Engineer: The target is a bacterial VWFA domain-containing protein.

Target sequence: MNNNLTEIIFLLDRSGSMAGLENDTIGGFNGFVKKQAELGPAKVTTVLFDDRCEILHNGIRAETASLSSKEYFTRGNTALLDAVGKTIKDVKKRIKSSEADRPDKVIFVITTDGLENASREYTYQDIKDKIEKQTKKHGWEFIFMGANIDVAKESANLGIKADMSFCYEASVAGTAAMFSKASGLVGSLREKE

Starting minibinder sequence: SLTEEEKTRIVHQARKERKERRKALFAARLGAGISLAEAEEAYDEEEDEDDDFFSSLREFLDQ

Predicted structure:
Amino acid sequence: MNNNLTEIIFLLDRSGSMAGLENDTIGGFNGFVKKQAELGPAKVTTVLFDDRCEILHNGIRAETASLSSKEYFTRGNTALLDAVGKTIKDVKKRIKSSEADRPDKVIFVITTDGLENASREYTYQDIKDKIEKQTKKHGWEFIFMGANIDVAKESANLGIKADMSFCYEASVAGTAAMFSKASGLVGSLREKE
Amino acid sequence: SLTEEEKTRIVHQARKERKERRKALFAARLGAGISLAEAEEAYDEEEDEDDDFFSSLREFLDQ
Repeated sequence: MNNNLTEIIFLLDRSGSMAGLENDTIGGFNGFVKKQAELGPAKVTTVLFDDRCEILHNGIRAETASLSSKEYFTRGNTALLDAVGKTIKDVKKRIKSSEADRPDKVIFVITTDGLENASREYTYQDIKDKIEKQTKKHGWEFIFMGANIDVAKESANLGIKADMSFCYEASVAGTAAMFSKASGLVGSLREKE
Repeated sequence: SLTEEEKTRIVHQARKERKERRKALFAARLGAGISLAEAEEAYDEEEDEDDDFFSSLREFLDQ
């Protein structure tokens, strides 16, 4: 196991409701990963989701990860459950096969500005079971950032702890604040024993 | 050909059925004297295998 290596899995909502916030999302994400690289060894997995999900970065070193307008453009609906379920599955498989480079900490940051409405494979109960298991058995951390939704209800349905679930405003200032909050939270979790 | 809604129902029903099978196997293992830790590990491995199956099932249905 690599001491102090953290893998950060960031799920970014790029559904149509994010229109107008593309530049703020790109800038906020890039600032987030840069800060995490400065704090110590980190790997990043970045998943963009709308009706489908796309793995943009798959366990790459944080200092090499970036987002641009070529990758982040808004469209479609919100397949949140499928994005989370597929990402957990893929990250588990990659970590299992990467004995020499396994992270000491795994931290998910899940962001959305709307409710789940497009998943085709996973149910809420499937996701809740998986998140609670990964938290309890493997110490994975899950942070939920939601705008325009009942965050307490949605995080409970997902199995994410209430004290790791936060509202943000879907605006220029709110988006910047969300990434800043995520950076501080992840930094604090990385310092825990 | 199946609609997207019908495909989703097939996958969701299959997940439910496989989960019930895992629960039954877990209970059977405990009844056969397998330790809780070993039964939990087997359940987790079966769940991971089922997830792979459902991804393949969805891929097949999308053809």

Every structure and binding effect discussed here is inferred by computation, not measured.

The first design makes the replacement A14V in the binder's first helix, where Ala14 has no lasting contact with the target. What happens?

Analyst: Predicted binding is essentially unchanged, so the starting sequence remains the incumbent, the best design so far. Val14 does not engage the target either, which probably leaves its extra bulk with nothing to contribute.

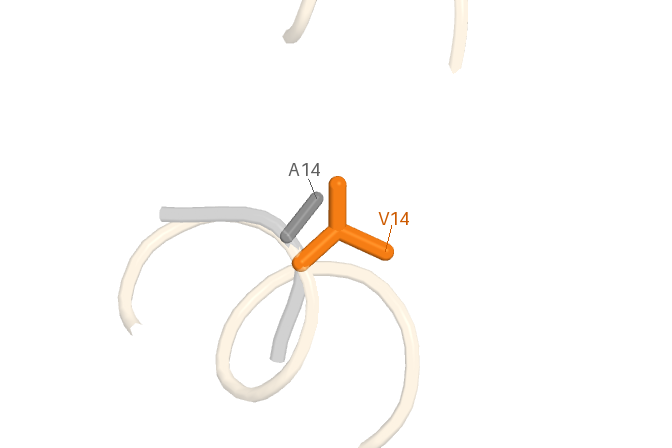
The A14V site, with the old side chain gray and the new one orange; target residues, blue in these close-ups, are too distant to appear here. These views use one predicted model apiece and draw its polar contacts as dashes; the text goes by what most predictions agree on, which may be fewer bonds.

Engineer: In the binder's second helix, Phe54 just grazes the target's Glu121. How does F54Y fare?

Analyst: It is computed to be neutral, and Phe54 stays. Tyr54 makes the same marginal contact with Glu121, so the added hydroxyl apparently finds no useful partner.

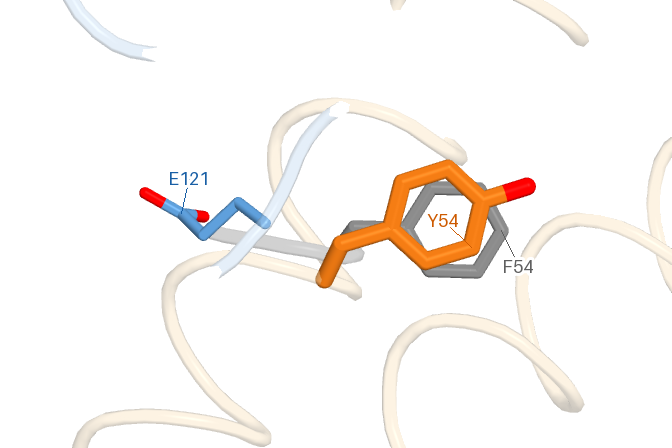
The F54Y replacement beside target Glu121.

Engineer: Binder Arg15, in the first helix, hydrogen-bonds to the backbone of target Glu121, rests against Tyr122 and Asp126, and forms a salt bridge with that aspartate. What does R15L do?

Analyst: It is expected to reduce affinity and is not kept. The leucine design has no reliably predicted binding arrangement, so its contacts cannot be described. Leucine has neither arginine's charge nor its side-chain hydrogen-bond donors, and losing that polar reach is a plausible cause.

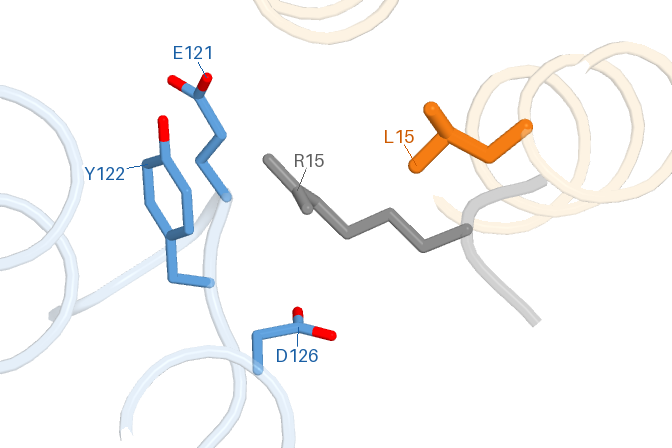
The R15L replacement with target Glu121, Tyr122 and Asp126.

Engineer: One helical turn away, binder His12 lies against the target's Thr123. What about H12F?

Analyst: This design is predicted to bind better and becomes the incumbent. Phe12 keeps the contact with Thr123 and also covers Arg120, Glu121 and Tyr122 in the same target loop. Even charged and polar residues offer carbon surfaces for a ring to lie on, and that broader packing likely explains the gain.

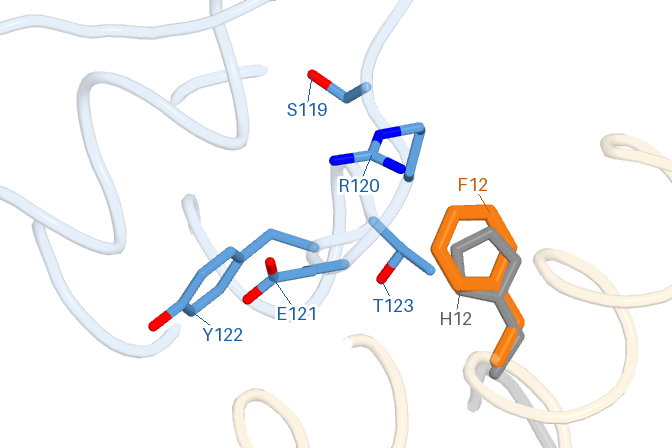
The H12F replacement with target residues Ser119 through Thr123.

Engineer: With Phe12 in place, the next replacement is Y43E in the second helix. Binder Tyr43 only brushes the target's Lys133. What is the result?

Analyst: Predicted binding is stronger, and the incumbent now carries both H12F and Y43E. Glu43 forms a salt bridge with Lys133, so an acid seems to suit this lysine-rich surface better than a loosely placed ring. Other contacts shift and may contribute. Binder Asp44 gains salt bridges to target Lys92 and Lys96, binder Arg15 moves its salt bridge from Asp126 to Glu121, and binder Arg58 stops packing against Glu121.

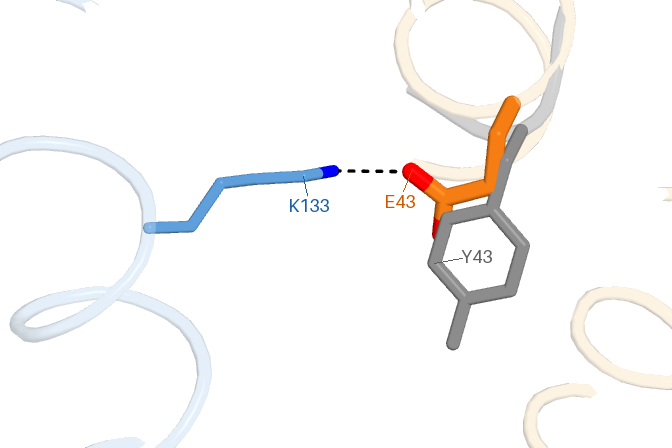
The Y43E replacement beside target Lys133.

Engineer: Binder Phe12 spans the target loop from Arg120 to Thr123. How does F12L compare?

Analyst: It gives a poorer predicted binder, so Phe12 stays. Leu12 touches Glu121 and Tyr122 but misses Arg120 and Thr123. Binder Arg15 also loses its packing and salt bridge with Glu121, and binder Arg58 loses its hydrogen bond to the Arg120 backbone. Hydrophobicity alone appears insufficient, since the smaller side chain covers less of the loop than a flat phenyl ring.

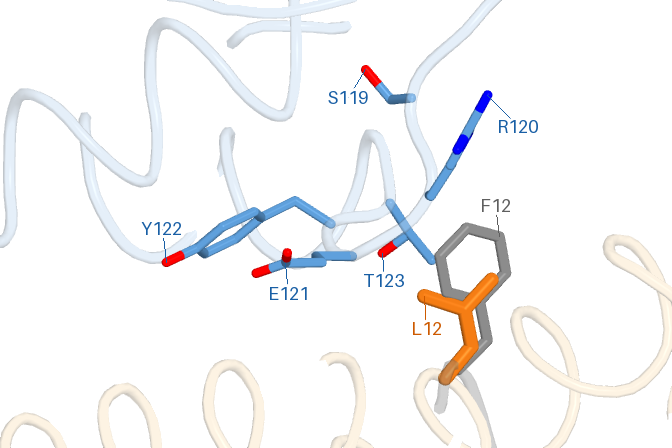
The F12L replacement with target residues Ser119 through Thr123.

Engineer: Asp44, in the binder's second helix, forms salt bridges with target Lys92, Lys96 and Lys133. What follows from D44L?

Analyst: That is computed to be strongly unfavorable, and the incumbent stands. Leu44 lies against Lys133 and Lys137 but cannot pair with their charges, and the lost salt bridges are the likely main cost. Among other changes, binder Glu47 loses its bridge to Lys92, and binder Arg22 comes close to Lys133, putting positive charges side by side.

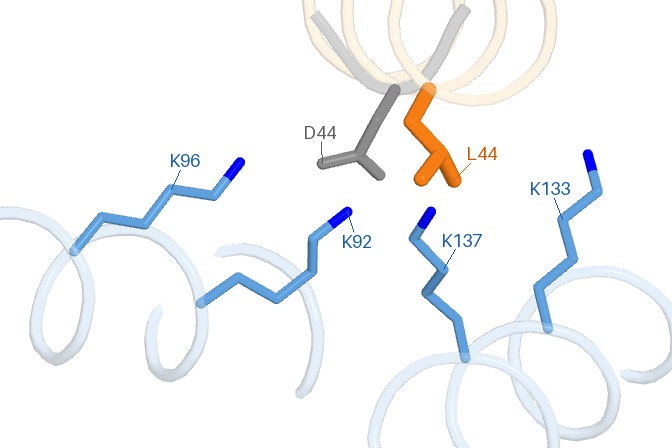
The D44L replacement among target Lys92, Lys96, Lys133 and Lys137.

Engineer: In the incumbent, Arg15 contacts target Glu121 and Tyr122, with a salt bridge to Glu121 and a hydrogen bond to its backbone. What does R15V give?

Analyst: Predicted binding is much weaker, so Arg15 is retained. Val15 scarcely reaches Glu121 and Asp126, and binder Asp44 loses its salt bridge to Lys92. Taken with the leucine result, this suggests that the position needs a long side chain able to donate a hydrogen bond to the target loop.

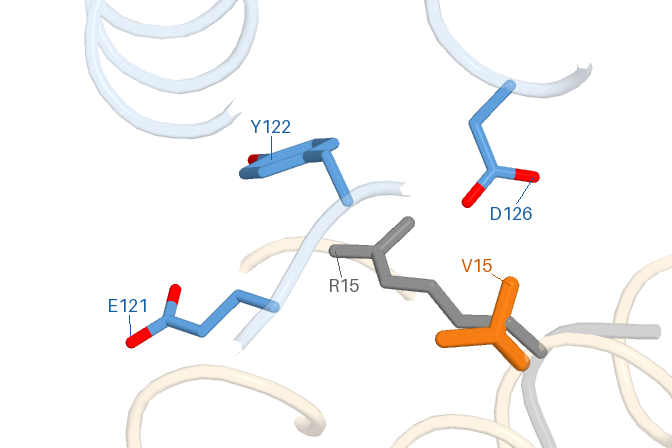
The R15V replacement with target Glu121, Tyr122 and Asp126.

Engineer: Glu47, in the binder's second helix, pairs with the target's Lys92, Lys130 and Lys133. How does E47K turn out?

Analyst: It is expected to reduce affinity sharply and is dropped. The predictions give no dependable placement for this design on the target. The likely reason is that reversing the charge removes the salt bridges and puts a positive group among lysines that would repel it.

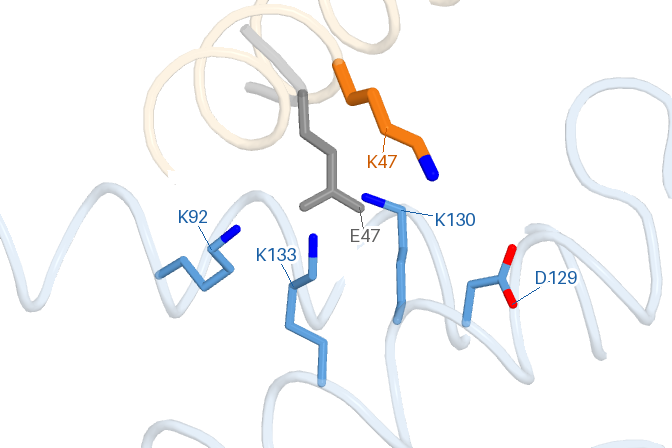
The E47K replacement with target Lys92, Asp129, Lys130 and Lys133.

Engineer: F12H puts histidine back where binder Phe12 covers target Arg120 through Thr123, this time with Glu43 present. What is the prediction?

Analyst: The design is predicted to bind worse, and the incumbent keeps Phe12. His12 again contacts only Thr123, and binder Arg15 no longer packs against Glu121. Histidine is aromatic but smaller and more polar, while leucine is nonpolar but has no ring. Phenylalanine probably outdoes both by offering a broad, nonpolar face.

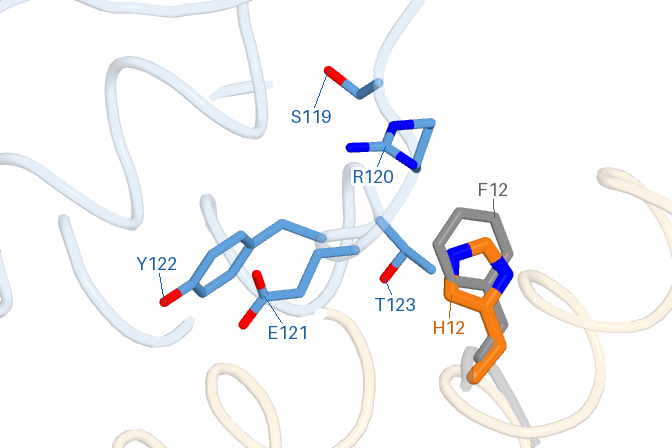
The F12H replacement with target residues Ser119 through Thr123.

Engineer: Ile34 sits in a binder loop and makes no consistent contact with the target. What about I34V?

Analyst: Expected affinity is about the same, and Ile34 stays. Val34 is also out of steady contact, which may be why the smaller side chain is tolerated. A salt bridge appears elsewhere, between binder Glu40 and target Lys137, without a discernible benefit.

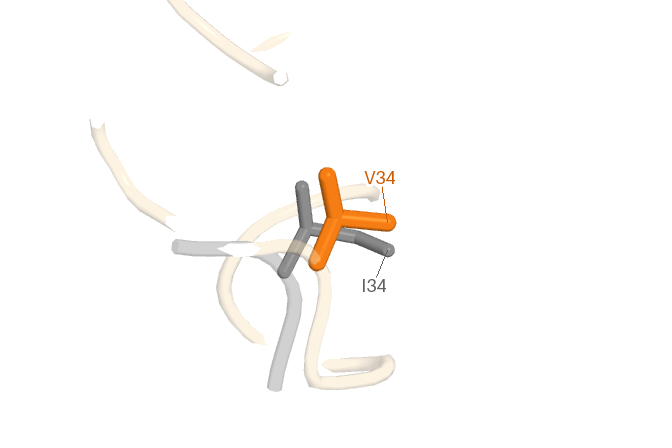
The I34V replacement, with no target residue near enough to be shown.

Engineer: Asp51, in the binder's second helix, rests against target Lys89 and forms a salt bridge with Lys130. What does D51Y do?

Analyst: It makes a far poorer predicted binder and is not carried forward. Tyr51 packs against Lys89, Tyr122 and Lys130 and hydrogen-bonds to Asp126, but the salt bridge is gone and the binder shifts on the target. Although some new contacts form elsewhere, binder Thr8 and Phe12 lose their packing with Arg120, as does binder Val11 with Glu121. The new interactions apparently cannot repay the missing charge and the disturbed fit along the loop.

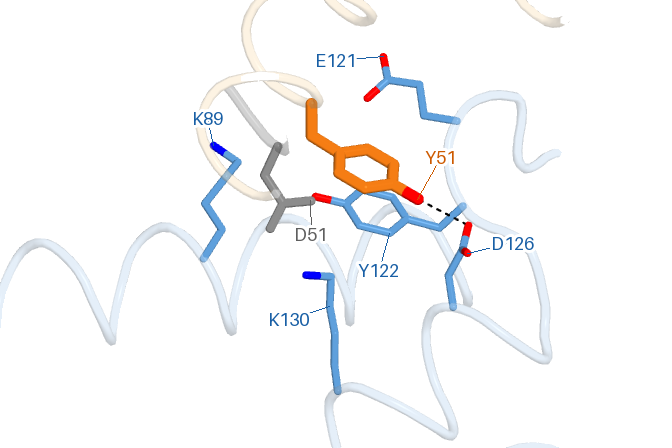
The D51Y replacement with target Lys89, Glu121, Tyr122, Asp126 and Lys130.

Engineer: Binder Phe54 still has only a glancing contact with target Glu121. How does F54V fare?

Analyst: It is expected to enhance affinity greatly, and it joins H12F and Y43E in the incumbent. Val54 itself has no steady contact with the target. Binder Arg58 now packs against Glu121, while binder Arg15 gives up its packing and salt bridge with Glu121 and settles against Asp126. Removing a bulky ring, which tyrosine retains, may give these neighbors room, but the contacts do not clearly explain so large a gain.

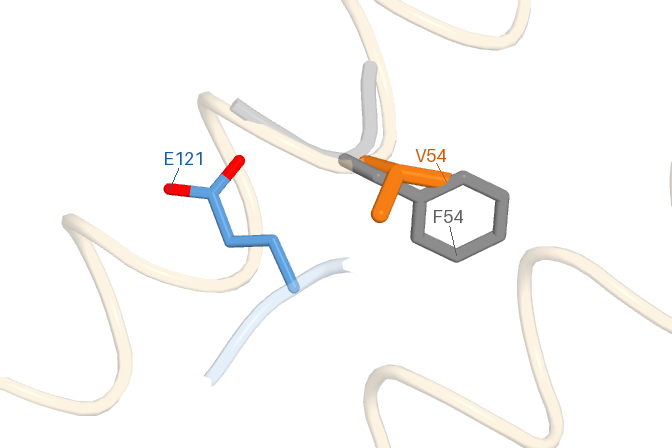
The F54V replacement beside target Glu121.

Engineer: In this new incumbent, Asp51 still touches target Lys89 and pairs with Lys130. What happens with D51L?

Analyst: The design is predicted to bind much worse, so Asp51 stays. No trustworthy bound arrangement emerges for it. Both tyrosine and leucine remove the negative charge and add bulk, which suggests that a small acid is what fits beside Lys130, though these designs cannot separate charge from size.

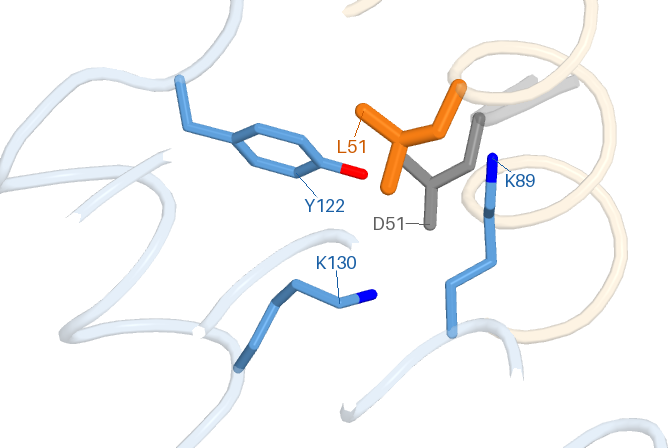
The D51L replacement with target Lys89, Tyr122 and Lys130.

Engineer: Glu45, also in the binder's second helix, makes faint contact with the target's Lys96. What is the effect of E45M?

Analyst: Predicted binding hardly changes, and the incumbent keeps Glu45. Met45 has no persistent target contact, while binder Glu40 gains a salt bridge to Lys137. Unlike the acids at positions 44, 47 and 51, Glu45 has no salt bridge to the target to lose, which is probably why it is dispensable.

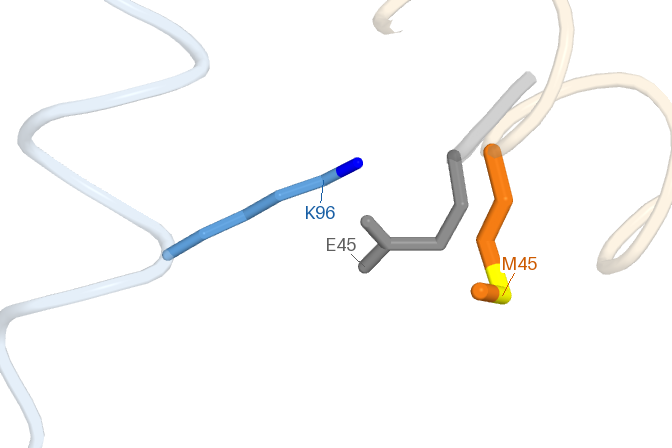
The E45M replacement beside target Lys96.

Engineer: Which design is best overall?

Analyst: The one combining H12F, Y43E and F54V. Its predicted binding is much stronger than that of the starting design, and its interface is modelled with confidence.

Final sequence: SLTEEEKTRIVFQARKERKERRKALFAARLGAGISLAEAEEAEDEEEDEDDDFVSSLREFLDQ

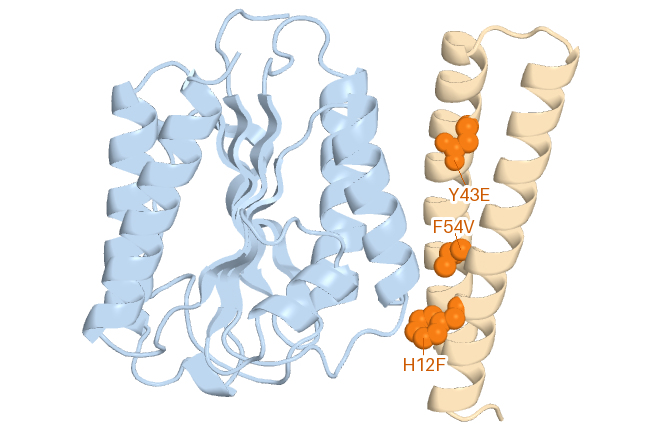
The whole final complex, with the target pale blue, the binder pale orange and the side chains introduced by H12F, Y43E and F54V as orange spheres.

Engineer: What does this target want from a binder?

Analyst: The predictions favor an acidic face on the binder's second helix, set against the lysines of the target's helices. Asp44 pairs with Lys92, Lys96 and Lys133, Glu47 with Lys92, Lys130 and Lys133, and Asp51 with Lys130. Extending that face with Glu43, which reaches Lys133, is computed to be favorable. Binder Asp48 and Asp52 also pair with target lysines, though no replacement tests them.

At the target loop from Arg120 to Thr123, the predictions favor a broad, nonpolar ring at binder position 12 and an arginine at position 15 that can hydrogen-bond to the Glu121 backbone. Binder Val11, Ser55, Arg58 and Asp62 also meet this loop, but their importance is untested. At position 54, valine is preferred to an aromatic ring, so a residue can matter without steadily touching the target.

The changes to avoid are nonpolar or aromatic side chains in place of the tested salt-bridging acids, a positive charge among the target's lysines, aliphatic replacements for Arg15, and leucine or histidine in place of Phe12. The replacements at positions 14, 34 and 45, which have little or no target contact, leave predicted binding about where it is.